Our target is a winged helix-turn-helix domain-containing protein from Nocardioides.

Target sequence: MIAVQDVLVDPVARRVWRAGEEIVLSRMEFDLMHALISRAGEIVSRDELMRQVWGATFYTSSKTIDVHLGWVRRKLGDDSRDPTLIRTVRGRGLRFEPGAEGSAASHG

Starting minibinder: GLTRKEVLDLFMEEMRPEFEENGLTEAQVKEFRESSEYLRRMEPYEGGGGDPDEPLDDEEIREYFDLFALAFRLFVAELRQ

Backbone model:
């Protein structure tokens, strides 16, 4: 189990909850979410996400990620102009935000 | 000019035969439309660009058609997963 803010991910069962409600993600949506939340607080470049989620050979670049990011944000209820779960770090990549009070390890 | 929502409406109408050809149910078409309403052009800002009610210029209209076409291709490909 990975827990960051009010998001809980079971990577073995491939299940995700936001604030206690299960969110149904597609296979690629889950893989994108998992790649980001497992490295919460770290900036992950779009190139690394393409490699990790879509494999070594790619047909498209950042637009595939942006489509899936939009879909994930919508399903998580994080699709406002100021998202609080997954943020774009301009020129660097994407970051799953660890939260204002601490990490999953602290259980603040 | 057309708004982003009007461009999506036109896209959905033009793609009706493709939805049927790919065997999408009405529920799947509805889900594709709803998920696409919040897609934005490639943006430097969080959550996408501009006011969704602002009229688009011709270049922006084409960019949204391209974005929706990519989203449709991905949506269909991922139904098979």
């Amino acid at each position: 189990m990975i827990a960051v803010q009010d998001v809980l991910v079971d990577p073995v069962a491939r299940r995700v909850w936001r604030a206690g409600e299960e969110i149904v993600l597609s296979r690629m949506e889950f893989d994108l979410m998992h790649a980001l939340i497992s490295r919460a607080g770290e900036i992950v470049s779009r190139d690394e996400l393409m490699r990790q989620v879509w494999g070594a050979t790619f047909y498209t670049s950042s637009k595939t990620i942006d489509v899936h990011l939009g879909w994930v944000r919508r399903k998580l209820g994080d699709d406002s102009r100021d998202p609080t779960l997954i943020r774009t770090v301009r020129g660097r990549g994407l970051r799953f935000e660890p939260g204002a009070e601490g990490s999953a390890a602290s259980h603040g | 000019g057309l708004t982003r929502k009007e461009v999506l409406d036109l896209f959905m109408e033009e793609m009706r035969p493709e939805f049927e050809e790919n065997g999408l149910t009405e529920a799947q078409v509805k889900e594709f439309r709803e998920s696409s309403e919040y897609l934005r052009r490639m943006e430097p800002y969080e959550g996408g660009g501009g006011d969704p009610d602002e009229p688009l210029d011709d270049e922006e209209i084409r960019e949204y058609f391209d974005l929706f076409a990519l989203a449709f291709r991905l949506f269909v490909a991922e139904l098979r997963q």

Every structure and effect described here was computed, not measured.

## Round 1

We began with the binder substitutions p.Pro52Tyr, p.Leu70Asp and p.Ala71Met. Pro52 grazed target Arg81, Leu70 rested on target Lys63 and Val67, and Ala71 brushed target Val67 and Trp71. Prediction suggested much poorer binding. No reliable pose emerged, perhaps because aspartate put a charge against nonpolar Val67.

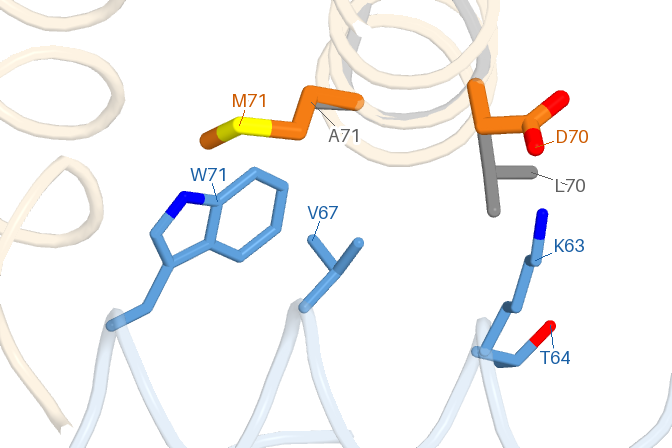
Here p.Leu70Asp and p.Ala71Met are overlaid on the parent's pose near target Lys63, Val67 and Trp71, with old side chains gray, new ones orange and target residues blue. Dashes in these pictures mark polar contacts in a single prediction; only those that persist from model to model count as bonds in the text.

## Round 2

Next came p.Ser35Ala and p.Glu46Asp. Ser35 lay against target Trp71, while Glu46 formed a salt bridge with target Arg73 and hydrogen-bonded to target Thr88. The pair boosted predicted affinity, giving us a new parent. Those contacts survived, and Asp46 also paired with target Arg87, so a shorter acid may have suited this basic patch.

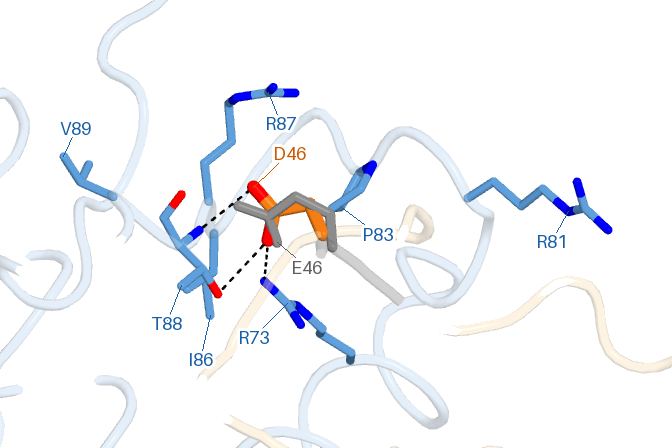
This is p.Glu46Asp beside target Arg73, Arg87 and Thr88.

## Round 3

Ala35, against target Trp71, and Tyr38, against target Asp79, underwent p.Ala35Gln and p.Tyr38Lys. The binder's modelled hold loosened sharply. Its placement became uncertain, possibly because lysine replaced a broad ring with positive charge near target arginines.

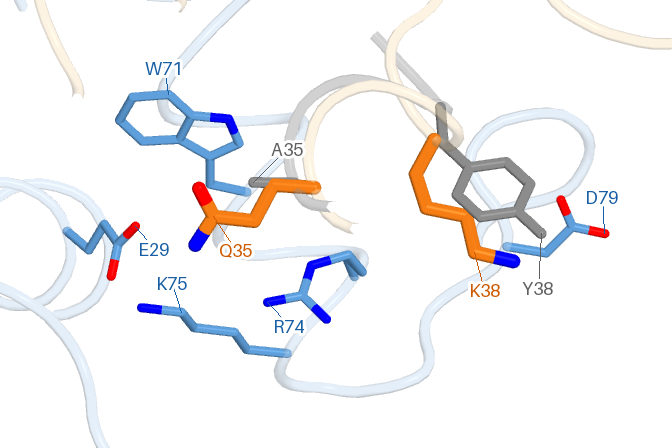
We see p.Ala35Gln and p.Tyr38Lys near target Trp71, Arg74 and Asp79.

## Round 4

This round combined p.Glu43Gly and p.Leu74Pro. Glu43 skimmed target Arg46, and Leu74 covered target Thr64, Val67 and His68. The combination appeared highly detrimental to predicted binding. No dependable complex was found; glycine and proline both destabilize helices, and each landed in one.

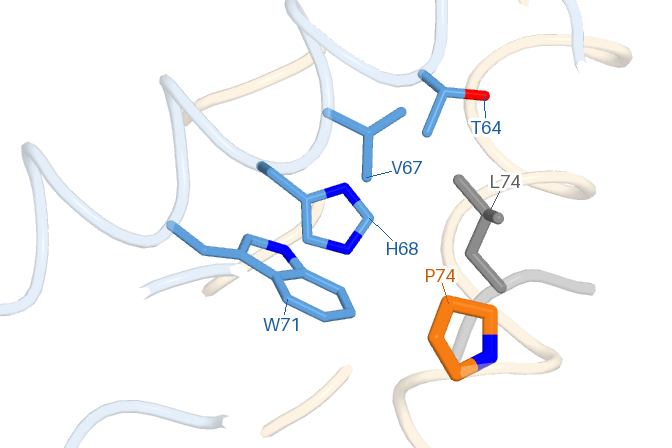
The view shows p.Leu74Pro by target Thr64, Val67, His68 and Trp71.

## Round 5

Here we examined p.Glu34Phe, p.Arg40Met and p.Ala71Lys. Glu34 paired with target Arg74, Arg40 hydrogen-bonded to the backbone of target Asp79, and Ala71 met target Val67. Computed binding was greatly diminished. Without a trustworthy pose, we could only suspect the removal of polar partners or the charge placed beside Val67.

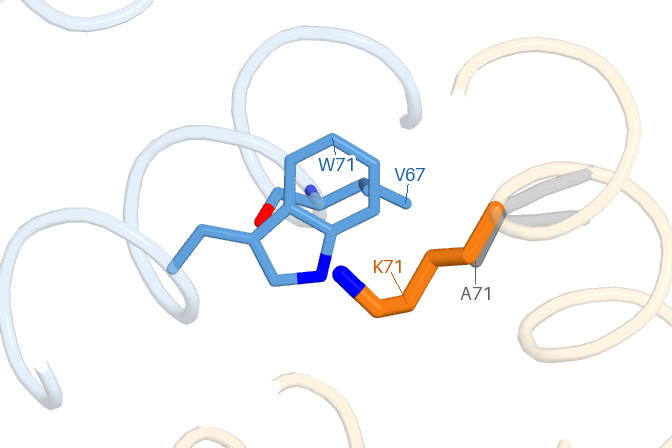
Overlaid on the parent's pose, p.Ala71Lys appears with target Val67 and Trp71.

## Round 6

With p.Arg41Glu and p.Glu43Leu, we replaced an arginine lacking a steady partner and a glutamate grazing target Arg46. This variant was expected to bind far more tightly and became the parent.

Glu41 formed a salt bridge with target Arg81, and Leu43 brushed target Asp66. Binder Glu31 engaged target Arg74, and binder Tyr38 hydrogen-bonded to the backbone of target Asp78 and Ser80, although binder Ala35, Leu39 and Met42 lost some packing. Better charge matching probably helped, with an acid now facing arginine and leucine replacing an acid near aspartate.

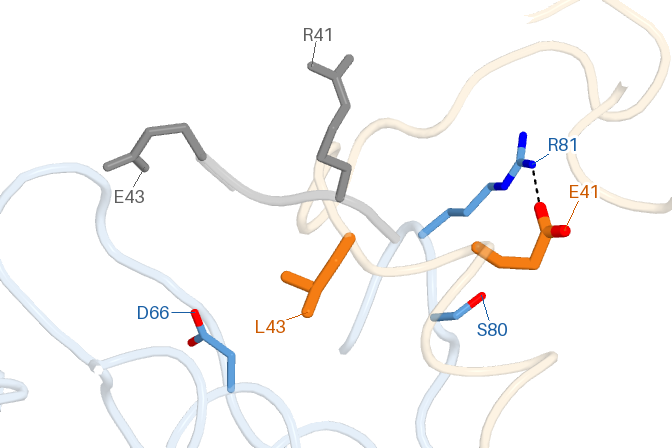
With the old binder overlaid on the new pose, p.Arg41Glu and p.Glu43Leu appear near target Asp66, Ser80 and Arg81.

## Round 7

Then came p.Gly47Ser and p.Gly50Thr. Gly47 lightly met target Ser80, Arg81 and Pro83; Gly50, in a loop, had no lasting contact. Prediction pointed to poorer binding. Neither replacement found a steady partner, while binder Tyr45 gained packing against target Arg81, so the contacts left the decline unexplained.

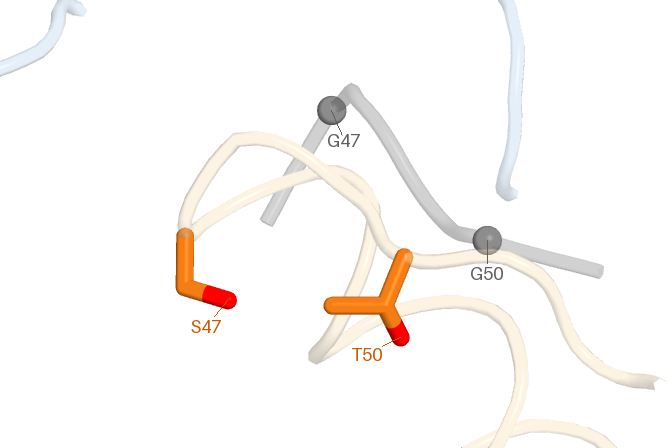
The old binder is overlaid on the new pose at p.Gly47Ser and p.Gly50Thr, with no target residue close enough to draw.

## Round 8

Now p.Gly47Ser accompanied p.Glu31Asp and p.Leu74Glu. Gly47 skimmed the target's loop around Arg81, Glu31 paired with target Arg74, and Leu74 covered target Thr64, Val67, His68 and Trp71. The trio compromised predicted affinity. Asp31 kept the salt bridge and Ser47 grazed target Arg90, but Glu74 lost Thr64 and Val67, suggesting that charge suited this greasy patch poorly.

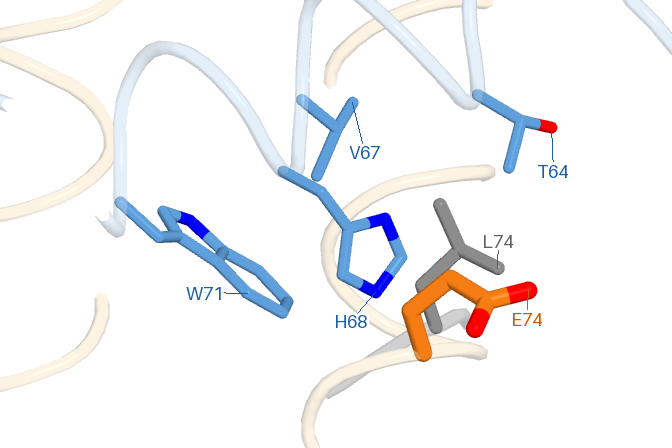
Here is p.Leu74Glu with target Thr64, Val67, His68 and Trp71.

## Round 9

In p.Glu34Tyr and p.Glu41Tyr, rings replaced the acids paired with target Arg74 and Arg81, respectively. The computed grip loosened. The pose shifted, with Tyr34 lying against Arg74 and making a backbone hydrogen bond, and Tyr41 just reaching target Lys63. These contacts apparently could not make up for the lost salt bridges.

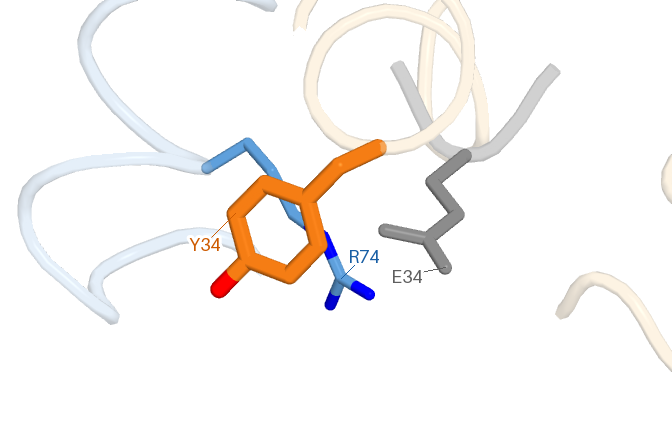
This view shows p.Glu34Tyr beside target Arg74.

## Round 10

We then met p.Pro44Ala, p.Gly47Ser and p.Leu67Ile. Pro44 had no steady partner, Gly47 brushed the target's loop around Arg81, and Leu67 only grazed target Val67. The set appeared beneficial to predicted binding, and all three were carried forward.

Ile67 nestled against target Lys63 and Val67, Ser47 skimmed target Arg90, and Ala44 remained without a partner. Binder Tyr38 gained packing against target Asp78 and Asp79, though some hydrogen bonds disappeared. Isoleucine's fit and a steadier helix without proline were plausible causes, but no substitution was isolated.

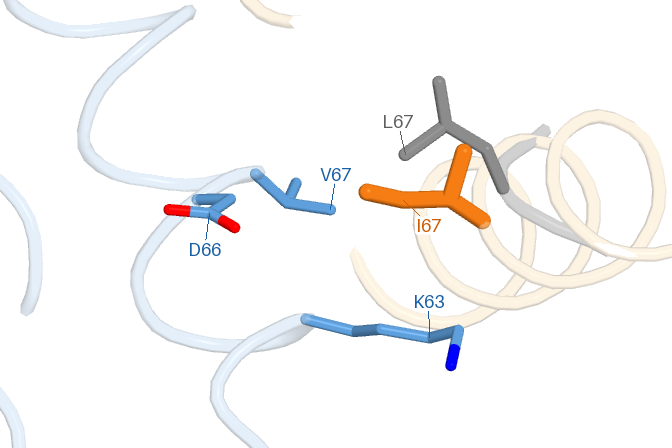
We see p.Leu67Ile near target Lys63, Asp66 and Val67.

## Round 11

Consider p.Tyr38Ile and p.Glu63Asp. Tyr38 spanned target Gly70, Arg73, Arg74 and Asp78 through Ser80, hydrogen-bonding to Arg73 and the Asp78 backbone. Glu63 paired with target Lys63. Modelled binding fell steeply. Ile38 retained only Arg74, and Asp63 lost its partner. Isoleucine lacks tyrosine's breadth and hydroxyl, and aspartate was probably too short.

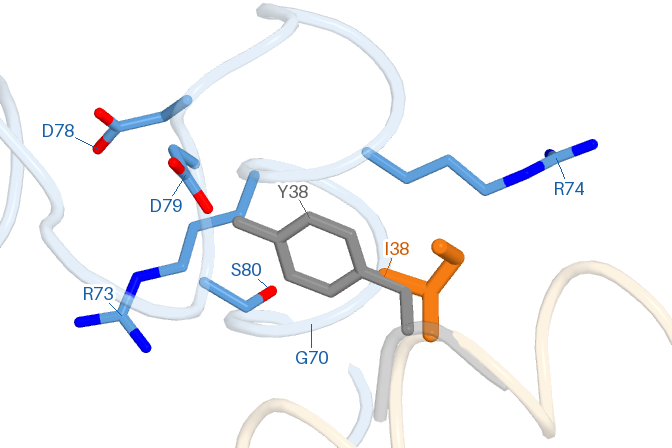
Here p.Tyr38Ile appears with target Gly70, Arg73, Arg74, Asp78, Asp79 and Ser80.

## Round 12

This time p.Glu34Tyr came with p.Leu43Lys. Glu34 paired with target Arg74, and Leu43 leaned on target Asp66. The variant was expected to bind much more loosely. Tyr34 scarcely reached Arg74, and Lys43 found no steady partner despite that nearby acid. Salt bridges from binder Asp46 and Glu63 also vanished, suggesting a wider disturbance.

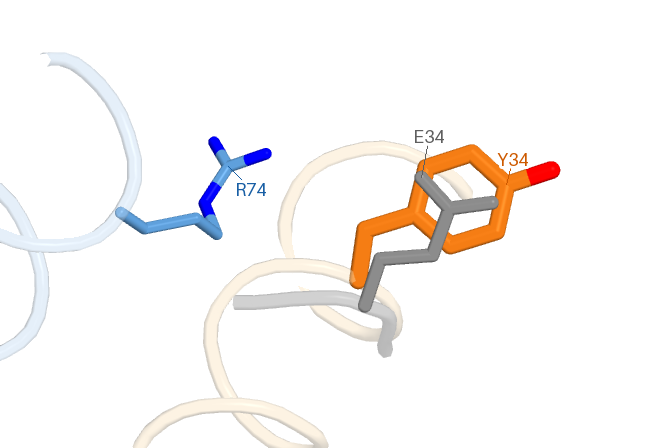
Target Arg74 is drawn next to p.Glu34Tyr.

## Round 13

Next were p.Ala35Glu and p.Met42Tyr. Ala35 touched target Arg74, while Met42 lay across target Leu69, Gly70 and Arg73. Calculation suggested far poorer binding. Glu35 paired with Arg74 and Tyr42 added target Asp66, but binder Glu31 lost Arg74 and binder Tyr38 lost packing against target Asp78 and Asp79. The larger side chains may have displaced useful neighbors.

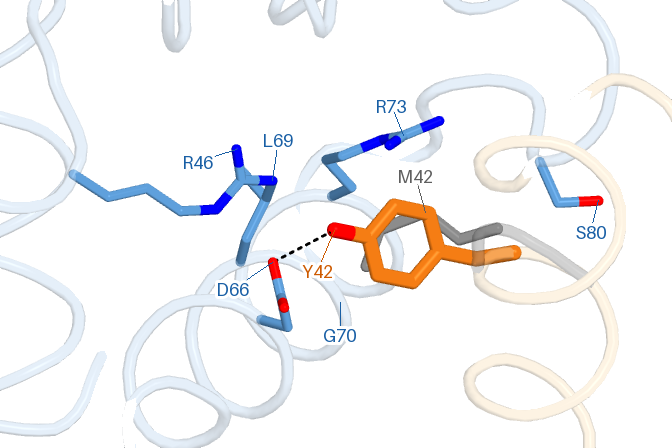
This is p.Met42Tyr among target Asp66, Leu69, Gly70 and Arg73.

## Round 14

On the binder's third helix came p.Ala71Ser, p.Phe75Leu and p.Glu78Lys. The old residues met target Val67, Trp71 and, faintly, Ser26, respectively. The changes reduced predicted affinity. Ser71 kept Val67 and Lys78 reached Trp71, but Leu75 lost that tryptophan, perhaps because it lacked phenylalanine's reach.

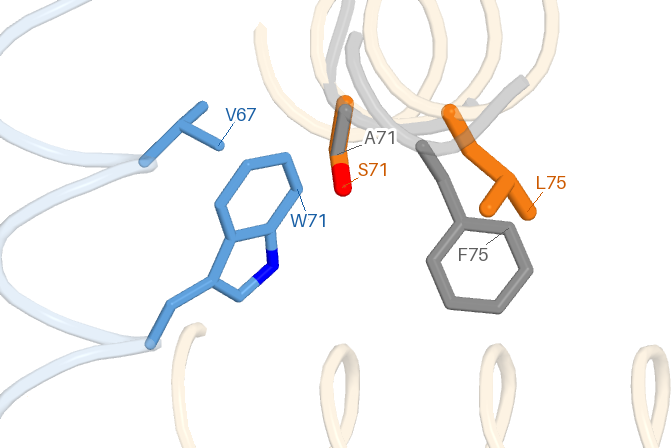
We see p.Ala71Ser and p.Phe75Leu with target Val67 and Trp71.

## Round 15

In p.Glu34Trp and p.Phe75Tyr, we exchanged the residues paired with target Arg74 and resting on target Trp71, respectively. The predicted hold slackened. Tyr75 maintained its contact, but Trp34 only brushed Arg74, and binder Glu63 lost target Lys63. Missing charge pairs were a likely cost.

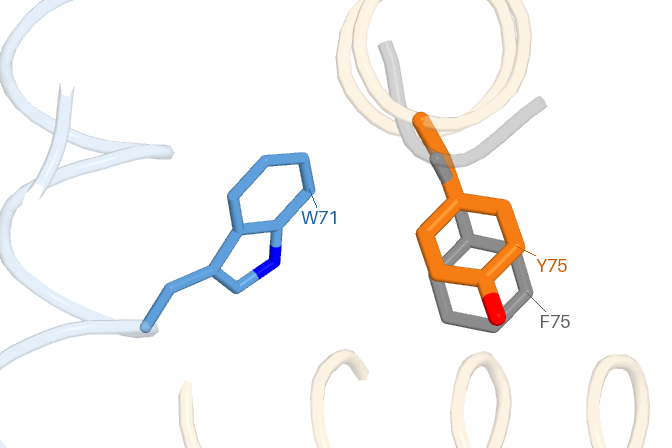
Here p.Phe75Tyr sits beside target Trp71.

## Round 16

We turned to p.Ser47Gln, p.Ala71Phe and p.Phe75Ile. Ser47 skimmed target Arg90, Ala71 touched target Val67, and Phe75 met target Trp71. The set appeared strongly detrimental to computed binding. Those contacts persisted and Phe71 added Trp71, so the contacts offered no explanation, though crowding at position 71 was conceivable.

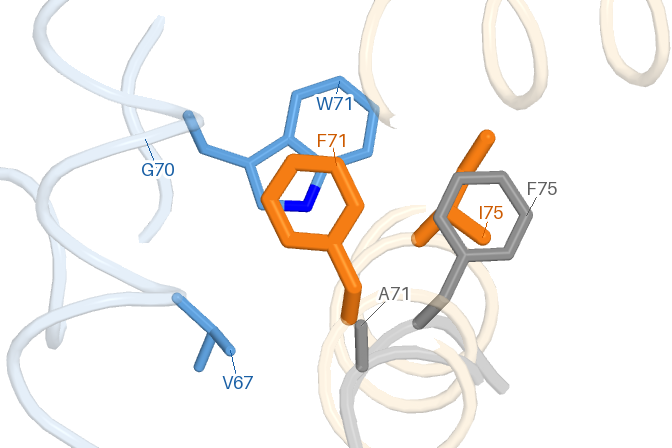
This shows p.Ala71Phe and p.Phe75Ile near target Val67, Gly70 and Trp71.

## Round 17

Here we examined p.Tyr45Arg and p.Ile67Val. Tyr45 lay along target Arg81, and Ile67 against target Lys63 and Val67. Predicted binding was diminished. Arg45 kept Arg81 and hydrogen-bonded to its backbone, but brought like charges together, while the smaller Val67 on the binder lost the target's valine. Either could have contributed.

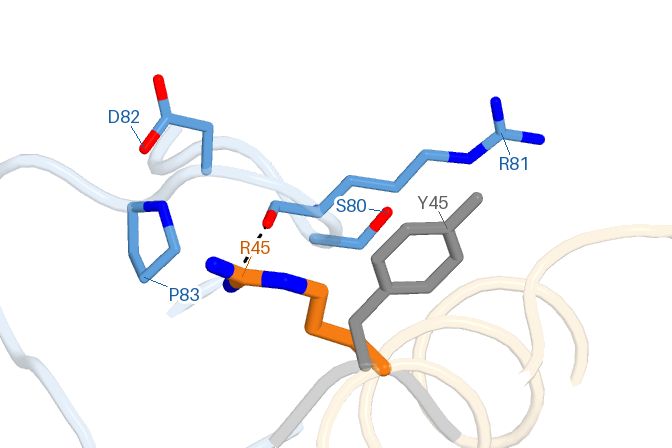
Target Ser80, Arg81, Asp82 and Pro83 appear with p.Tyr45Arg.

## What this target wants

The best design came from round 10, with a confidently modelled interface and far better predicted binding than the start. It carried p.Ser35Ala, p.Arg41Glu, p.Pro44Ala, p.Glu43Leu, p.Glu46Asp, p.Gly47Ser and p.Leu67Ile.

Final sequence: GLTRKEVLDLFMEEMRPEFEENGLTEAQVKEFREASEYLREMLAYDSGGGDPDEPLDDEEIREYFDIFALAFRLFVAELRQ

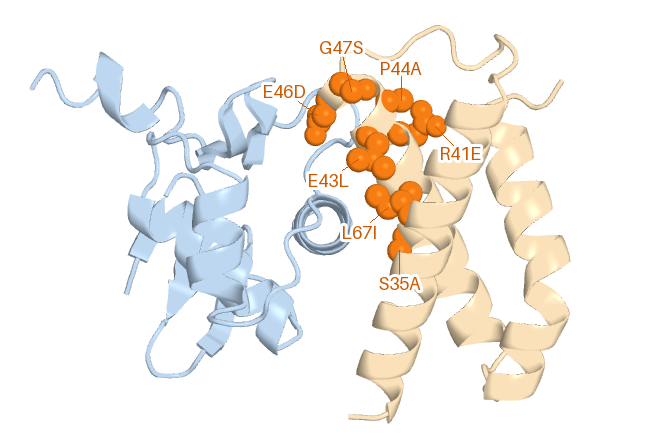
The final complex shows the target in pale blue and the binder in pale orange, with side chains that differ from the start as orange spheres.

The predictions favor binder acids facing the target's basic residues: Glu31 and Glu34 for Arg74, Asp46 for Arg73, and Glu63 for Lys63. Glu41 arrived with a large gain, although its salt bridge was absent from the final model. They favor tyrosine at binder position 38, spanning the target's helix and adjoining loop, and at 45, against target Arg81.

They also favor nonpolar binder side chains along that helix: Met42 over target Gly70, Leu43 by target Asp66, Leu39, Ile67, Leu70 and Leu74 around target Val67, and Phe75 on target Trp71, with small alanines at 35 and 71.

Because substitutions always came in groups, each warning is an inference, but the predictions argue against rings at binder position 34, bulk at 35 or 71, charge at 70 or 74, and helix breakers within the interface.